# Designing a minibinder against L-fucose mutarotase

Target, a eukaryotic L-fucose mutarotase: MTILKGIPKILPPELLFALAKMGHGDELVLGDANFPSESVGAHTPCNVIRCDALGAVDLLKAILQVLPLDTTCGPCALMEMMDMHKAAGWKTPIWDEYKAAVKEAEGRTIDFEEVERFAFYERAKKAYVVVATGEEAFYANIILKKGIIGSTGSD

Starting binder, 66 residues: HSIIEEVEELMAAASPEEAAFYELALTLLRRREARGEGSRRTQRRILQAFGQIMDEYEREQRERRH

In silico complex, binder last:
Amino acid sequence: MTILKGIPKILPPELLFALAKMGHGDELVLGDANFPSESVGAHTPCNVIRCDALGAVDLLKAILQVLPLDTTCGPCALMEMMDMHKAAGWKTPIWDEYKAAVKEAEGRTIDFEEVERFAFYERAKKAYVVVATGEEAFYANIILKKGIIGSTGSD
Amino acid sequence: HSIIEEVEELMAAASPEEAAFYELALTLLRRREARGEGSRRTQRRILQAFGQIMDEYEREQRERRH
């Protein structure tokens, strides 16, 4: 899987192509092991890029090394936990890892939007690409919105 | 002069498709530099890697047209 020195090895060429072709404001979905990646991804221009051997945190960190996030609105969306799972005491420690990764990459604290489950699916169908991961943590799906490079894109 | 400045100049002169890859490269270069991980050697390797991915992309686009 080592193709390009200097670029994170976890990012296959197919994913790099998709990241480059995303327009500013386009979205990317990281789907956990339970996410319906094939059916949702069938609605997207790039369909599904499968990364089933990879955890979502490592993949997110790698994507964020090359992908700037939107600054005009909240660029990160998570799937809101269902009431039955909240009542059952489910926890989502992976969300803290996501927030730390985003803060590290963007150099700012970003509030994550929590989107109701079915609204999350509808938003995901409008994404540019779905990346299917092998992440087994609860509620590990995340949507990212591509932005522009700050001052460097206008020179 | 700096590698980041060189990539900025390349991006400004590039086709839209090439510029998109330079945008990814600039993001990576700037984020590494912000973390103190932006040696000139590392920056040159990153630029070379994006050149290789751009060549691979162009080859795949040609093959898809045939």
């Amino acid at each position: 899987m080592t193709i390009l020195k200097g670029i994170p090895k976890i990012l296959p060429p197919e994913l790099l192509f998709a990241l480059a072709k995303m327009g500013h404001g386009d979205e990317l979905v990281l789907g956990d092991a339970n996410f319906p990646s094939e059916s949702v991804g069938a609605h997207t221009p790039c369909n599904v890029i499968r990364c089933d051997a990879l955890g979502a945190v490592d993949l997110l960190k790698a994507i964020l090394q090359v992908l700037p996030l939107d600054t005009t609105c909240g660029p990160c969306a998570l799937m809101e936990m269902m009431d039955m799972h909240k009542a059952a005491g489910w926890k989502t420690p992976i969300w803290d890892e996501y927030k730390a990764a985003v803060k590290e990459a963007e150099g700012r604290t970003i509030d994550f939007e929590e989107v109701e489950r079915f609204a999350f699916y509808e938003r995901a169908k409008k994404a540019y690409v779905v990346v299917a991961t092998g992440e087994e943590a609860f509620y590990a799906n995340i949507i990212l919105k591509k932005g522009i490079i700050g001052s460097t894109g206008s020179d | 002069h700096s590698i980041i400045e060189e990539v900025e100049e390349l991006m400004a002169a590039a086709s839209p498709e090439e510029a998109a890859f330079y945008e990814l490269a600039l993001t990576l270069l700037r984020r590494r530099e912000a973390r103190g991980e932006g040696s000139r050697r590392t920056q040159r390797r990153i630029l070379q890697a994006f050149g290789q991915i751009m060549d691979e992309y162009e080859r795949e686009q040609r093959e898809r047209r045939h």

The binder meets the site with its second and third helices. The target offers hydrophobic side chains on a helix (L16, F17, L19, A20) and in nearby loops (L4, I7, I149), plus a stretch from L64 to P68 with accessible backbone groups, close to the acidic E106.

None of these binders has been made or tested, so every structure and binding effect is a prediction. Each candidate applies replacements to the best design so far and is compared with it.

## L28Y

What happens when tyrosine replaces leucine in the binder's second helix?

Result: Predicted binding is about the same, and the starting design is kept. Y28 retains the leucine's contacts with target Q65 and V66, including a backbone hydrogen bond to Q65. It trades target I7 for P8 and hydrogen-bonds to the G6 backbone, while binder R35 gains a hydrogen bond to Q65. The ring appears to fit, but the new bonds bring no net gain.

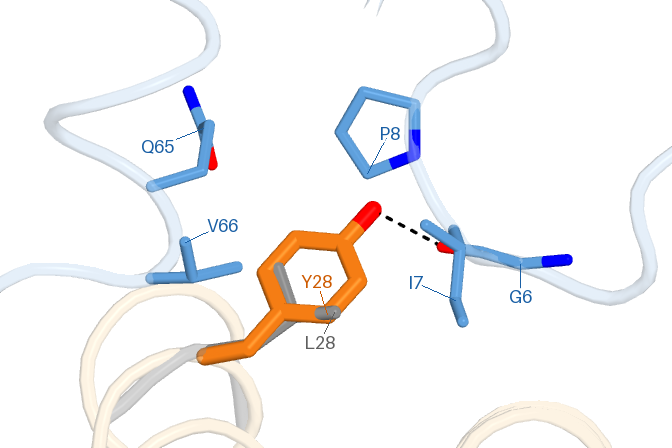
L28Y beside target G6, I7, P8, Q65 and V66, with the old side chain gray, the new one orange and target residues blue. Each close-up shows one of several predicted models, with close polar atoms joined by dashes; a bond that most other predictions lack is treated as absent in the text.

## E8H + L24T + R32V

How does the binder fare with one replacement in its first helix and two in its second?

Result: The combination is computed to be strongly unfavorable, and no reliable bound arrangement emerges. Binder E8 has no consistent target contact and R32 only grazes G6 and Q65, whereas L24 nestles against target L19, A20 and V66. A smaller, polar threonine in that hydrophobic patch is a plausible cause, though the three effects cannot be separated.

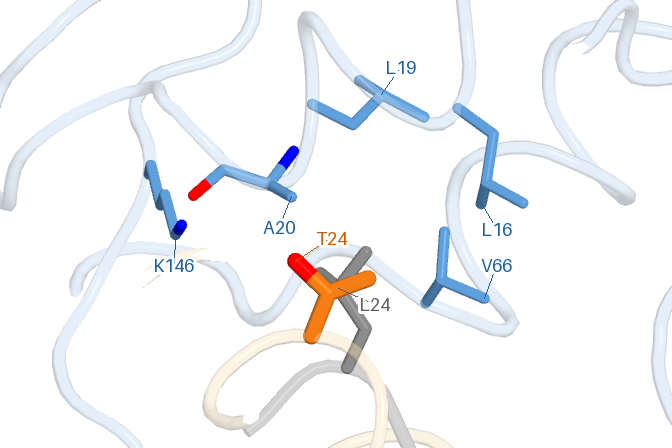
L24T with target L16, L19, A20, V66 and K146.

## L24W

What does tryptophan do at position 24 of the second helix?

Result: Predicted binding is much weaker. The model no longer places the binder with confidence. Tryptophan is hydrophobic, but its double ring is probably too bulky for the space leucine fills between target L19, A20 and V66.

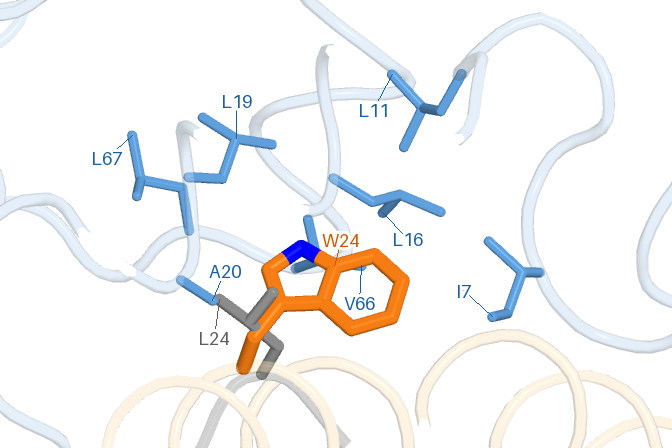
L24W with target I7, L16, L19, A20 and V66.

## R31L

What follows from exchanging this second-helix arginine for leucine?

Result: The replacement is predicted to be very damaging, leaving the binder's position uncertain. R31 hydrogen-bonds to the backbone of target L64, L67 and A105 and forms a salt bridge with E106. Leucine has neither the charge nor the side-chain donors to do this, so it likely removes a polar anchor.

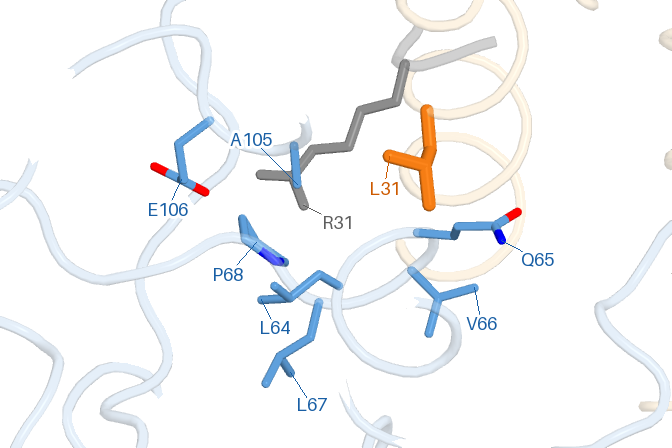
R31L with target L64, Q65, L67, A105 and E106.

## T27I + L28T + R30Y

What is the effect of these closely spaced second-helix replacements?

Result: Together they are computed to be highly unfavorable, with no dependable model of the complex. Binder T27 lies against target V66, L67 and P68, L28 against I7, Q65 and V66, and R30 only brushes I149. Enlarging residue 27 while shrinking residue 28 may spoil the fit around V66, but no single replacement can be blamed.

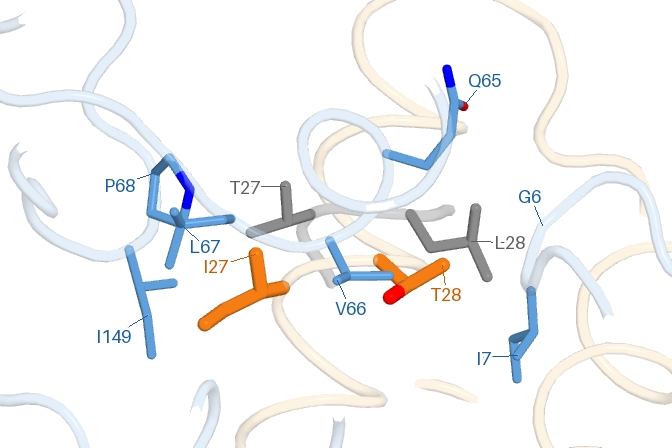
T27I + L28T with target I7, Q65, V66, L67 and P68.

## F50L

How does leucine compare with phenylalanine here in the third helix?

Result: Predicted binding is far weaker, and the docking becomes uncertain. F50 rests against target I7. That modest contact hardly explains so large a loss, so the ring may also support the packing of the binder's own helices.

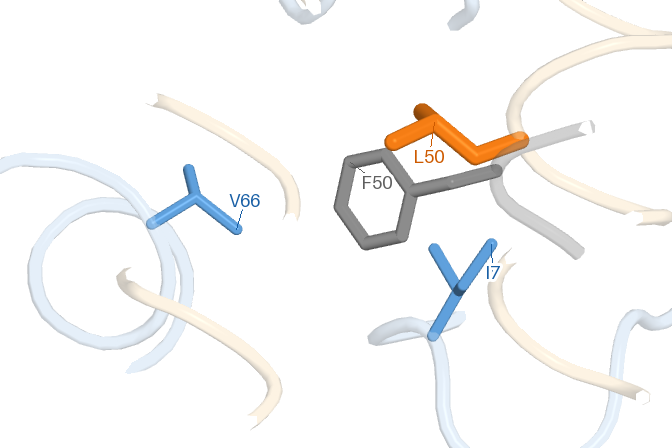
F50L with target I7 and V66.

## F21Y + A49P + Y57Q

What happens with one replacement in the second helix and two in the third?

Result: This candidate is predicted to be severely damaging, and the model finds no convincing way to seat it. Binder F21 contacts target F17 and A20, A49 contacts L4 and I7, and Y57 contacts F17 and K21. Proline could disrupt the third helix, glutamine removes a ring beside target F17, and tyrosine adds a hydroxyl near a hydrophobic surface. Any of these may contribute.

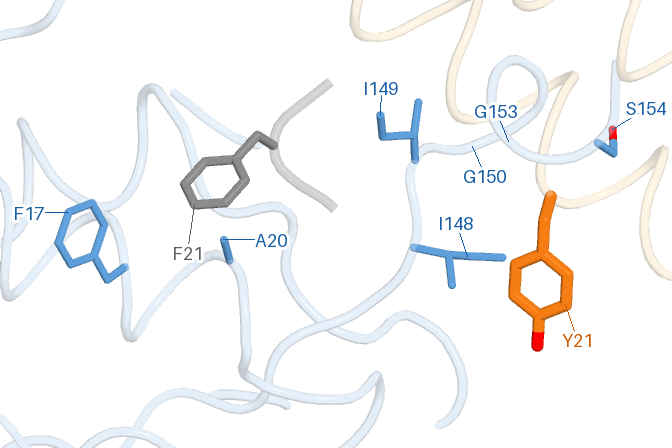
F21Y with target F17, A20, I148 and I149.

## L26A

What comes of shortening this second-helix leucine to alanine?

Result: Predicted binding is much weaker. L26 leans on target I149, which alanine scarcely reaches, and binder T27 also loses contact with target L67. The leucine may help seat this stretch of helix, though the contact changes look small for the size of the loss.

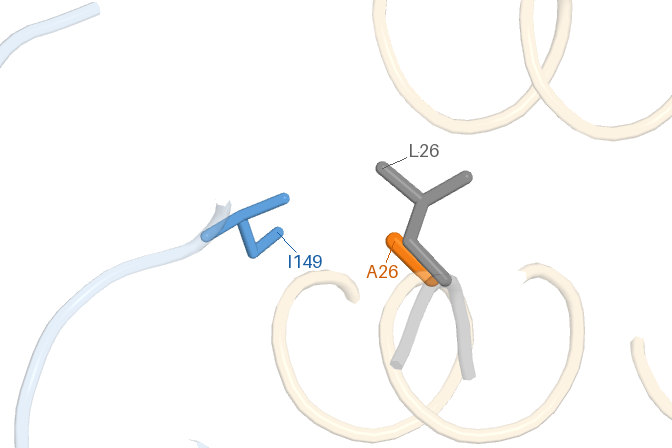
L26A with target I149.

## T27E

How does glutamate perform at position 27, midway along the second helix?

Result: It is computed to be strongly unfavorable, and the binder has no well-defined placement. Threonine fits against target V66, L67 and P68. A longer, charged side chain probably finds too little room there and no partner for its charge.

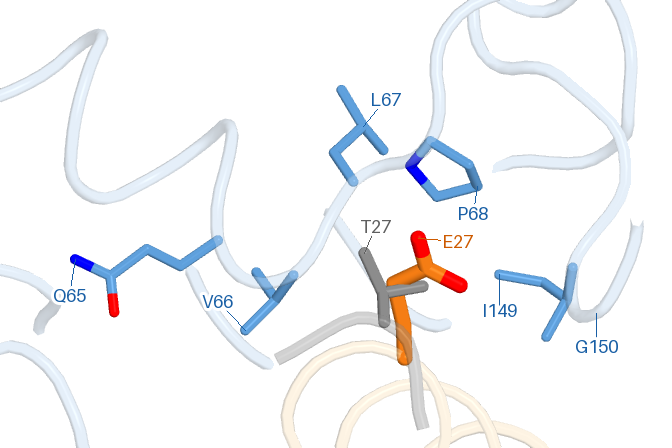
T27E with target V66, L67, P68 and I149.

## T27P

How does proline perform at the same position?

Result: Predicted binding is again far weaker, without a trustworthy bound structure. Proline lacks the backbone NH needed for helical hydrogen bonding, so it may distort the helix just where it meets target V66, L67 and P68.

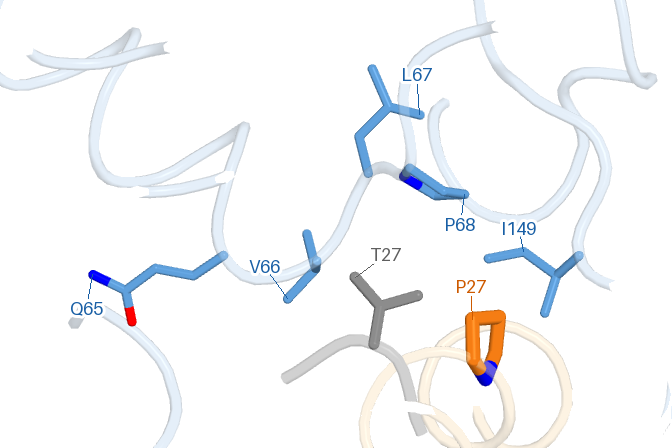
T27P with target Q65, V66, L67 and P68.

## T27P + L28S + I53A

What if that proline comes with smaller residues in the second and third helices?

Result: The set is predicted to be very damaging, and the complex remains uncertain. Serine shortens the side chain facing target I7 and V66, and alanine shortens the one facing L4, L16 and F17. Since T27P alone causes a large loss, this candidate says little about the other two.

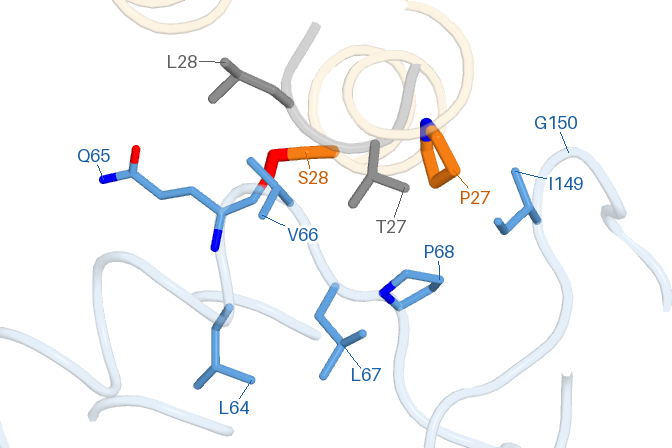
L28S + T27P with target Q65, V66, L67 and P68.

## I46V

What does removing one carbon from this third-helix isoleucine do?

Result: Predicted binding is stronger, and this candidate becomes the best design so far. V46 still lies against target G6, and binder R32 gains a hydrogen bond to target Q65. Glycine presents only backbone, so the shorter side chain may let the binder settle more comfortably against this loop.

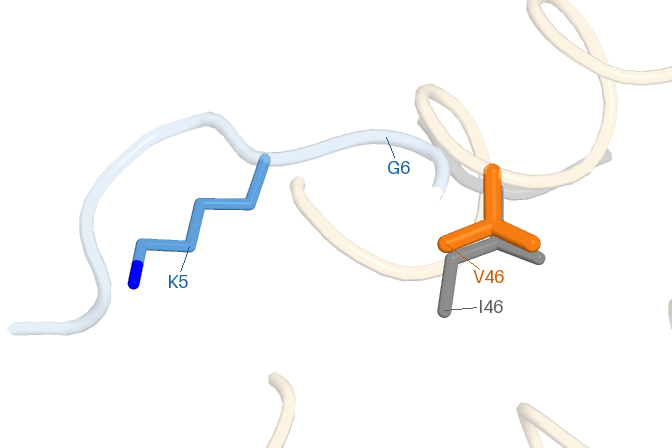
I46V with target K5 and G6.

## E60R

What is the effect of reversing the charge late in the third helix?

Result: The reversal is computed to be favorable and is carried forward with V46. Arginine keeps the contact with target F17 and adds a salt bridge to target E14, while binder M11 comes into contact with I149. Putting a positive charge in place of a negative one near E14 plausibly explains the gain.

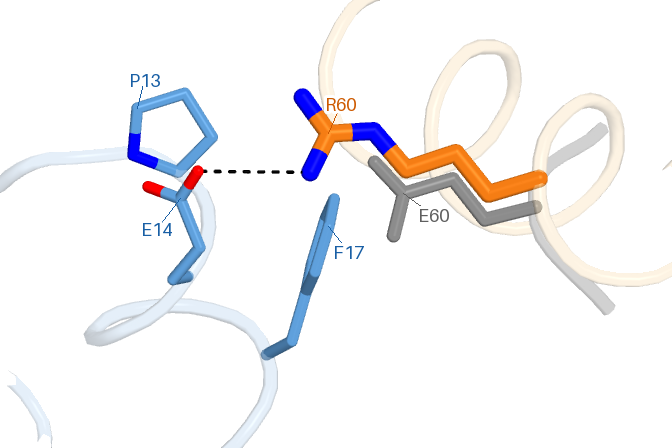
E60R with target P13, E14 and F17.

## E18R + Q52R + I53L

How does the binder respond to arginines in its second and third helices, together with a leucine in the third?

Result: The combination is predicted to be advantageous, and all three replacements join the best design so far. L53 keeps the isoleucine's contacts with target L4, L16 and F17 and also reaches P13. R52 only skims target I3, L4 and K5, where glutamine rested against L4. Residue 18 has no consistent target contact before or after, and binder M11 loses its contact with I149. A better hydrophobic fit at 53 is a reasonable guess, but no candidate isolates it.

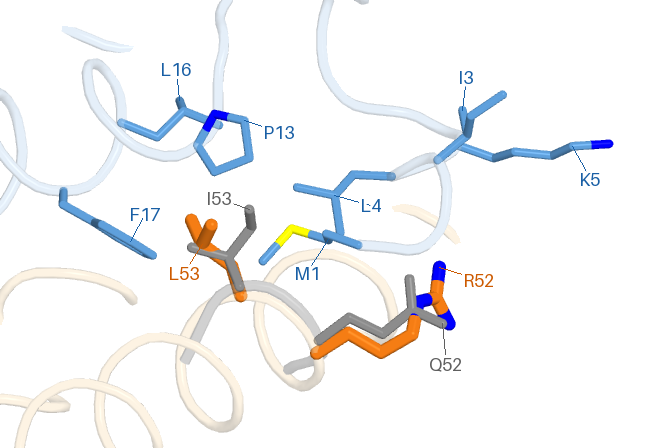
I53L + Q52R with target L4, P13, L16 and F17.

## E17F + E23D + L26Q

What do these three second-helix replacements do together?

Result: Predicted binding is much weaker, so they are dropped. Binder E23 hydrogen-bonds to target H24 and, in the best design so far, forms a salt bridge with K146. The shorter aspartate loses both. Q26 still touches target I149 but is polar, and the new phenylalanine at 17 finds no lasting partner where glutamate grazed target K21. Binder R32 also loses its hydrogen bond to Q65, and E56 its contact with target F17. The cost cannot be assigned to one replacement.

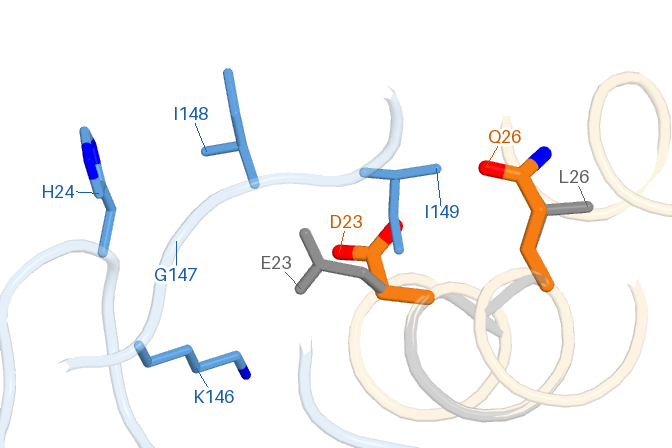
E23D + L26Q with target H24, K146 and I149.

## L24I

What happens when leucine 24 becomes its isomer, isoleucine?

Result: The replacement is predicted to be tolerated, with no clear gain, so leucine stays. I24 keeps the contacts with target A20 and V66 but loses L19. Set beside the tryptophan and threonine candidates, this suggests that a medium-sized hydrophobic side chain matters more than its exact branching.

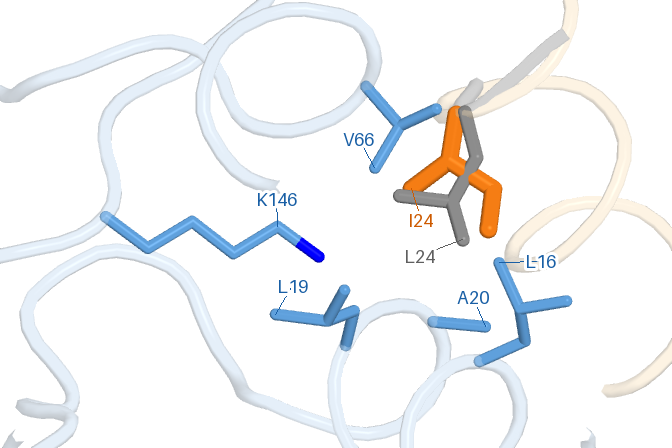
L24I with target L16, L19, A20 and V66.

## E23S

What does serine do in place of this second-helix glutamate?

Result: Predicted binding is essentially unchanged, and E23 is retained. Serine still touches target I149 but gives up the hydrogen bond to H24 and the salt bridge to K146, so these seem dispensable. Their loss is therefore a doubtful explanation for the E23D combination. Binder L26 also loses contact with I149 here, which suggests that the cost of L26A involves more than that contact.

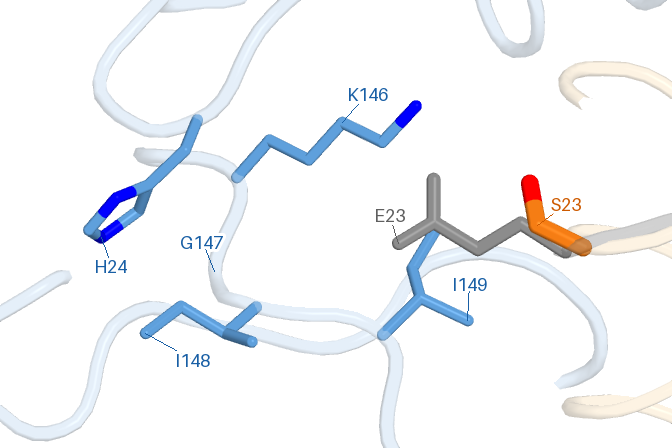
E23S with target H24, K146 and I149.

## What the predictions favor

The best design overall carries E18R + I46V + Q52R + I53L + E60R. Its predicted binding is much stronger than that of the starting design, and its interface is modelled with confidence.

Final sequence: HSIIEEVEELMAAASPERAAFYELALTLLRRREARGEGSRRTQRRVLQAFGRLMDEYERRQRERRH

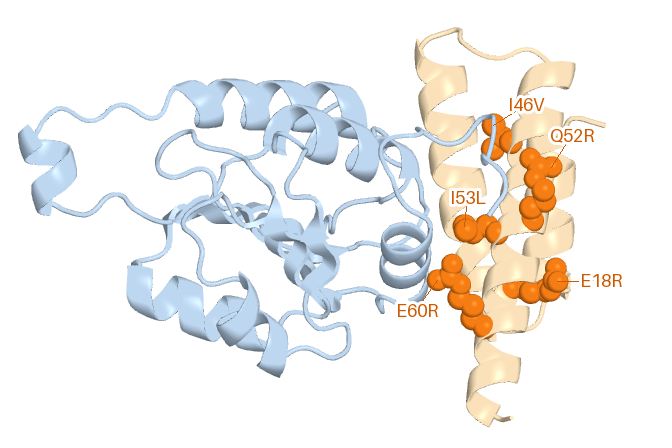
The whole final complex, with the target pale blue, the binder pale orange and side chains that differ from the start shown as orange spheres.

On the binder's second helix, the predictions favor arginine at 31, bonding to the target's backbone and E106. They favor leucine or isoleucine at 24 against target A20 and V66, threonine at 27 against V66 to P68, and leucine at 26. Position 28 accepts leucine or tyrosine, and position 23 accepts glutamate or serine.

On the third helix, they favor compact valine at 46 against target G6, phenylalanine at 50 beside I7, and arginine at 60 near F17, although its salt bridge to E14 does not persist in the final model. Binder F21, L53 and Y57 surround target F17 with hydrophobic surface, and A49 meets L4 and I7. Evidence for these positions, and for R18 and R52, comes only from combined replacements.

The predictions argue against tryptophan at 24, charge or proline at 27, smaller side chains such as alanine at 26 or leucine at 50, and a hydrophobic residue in place of R31.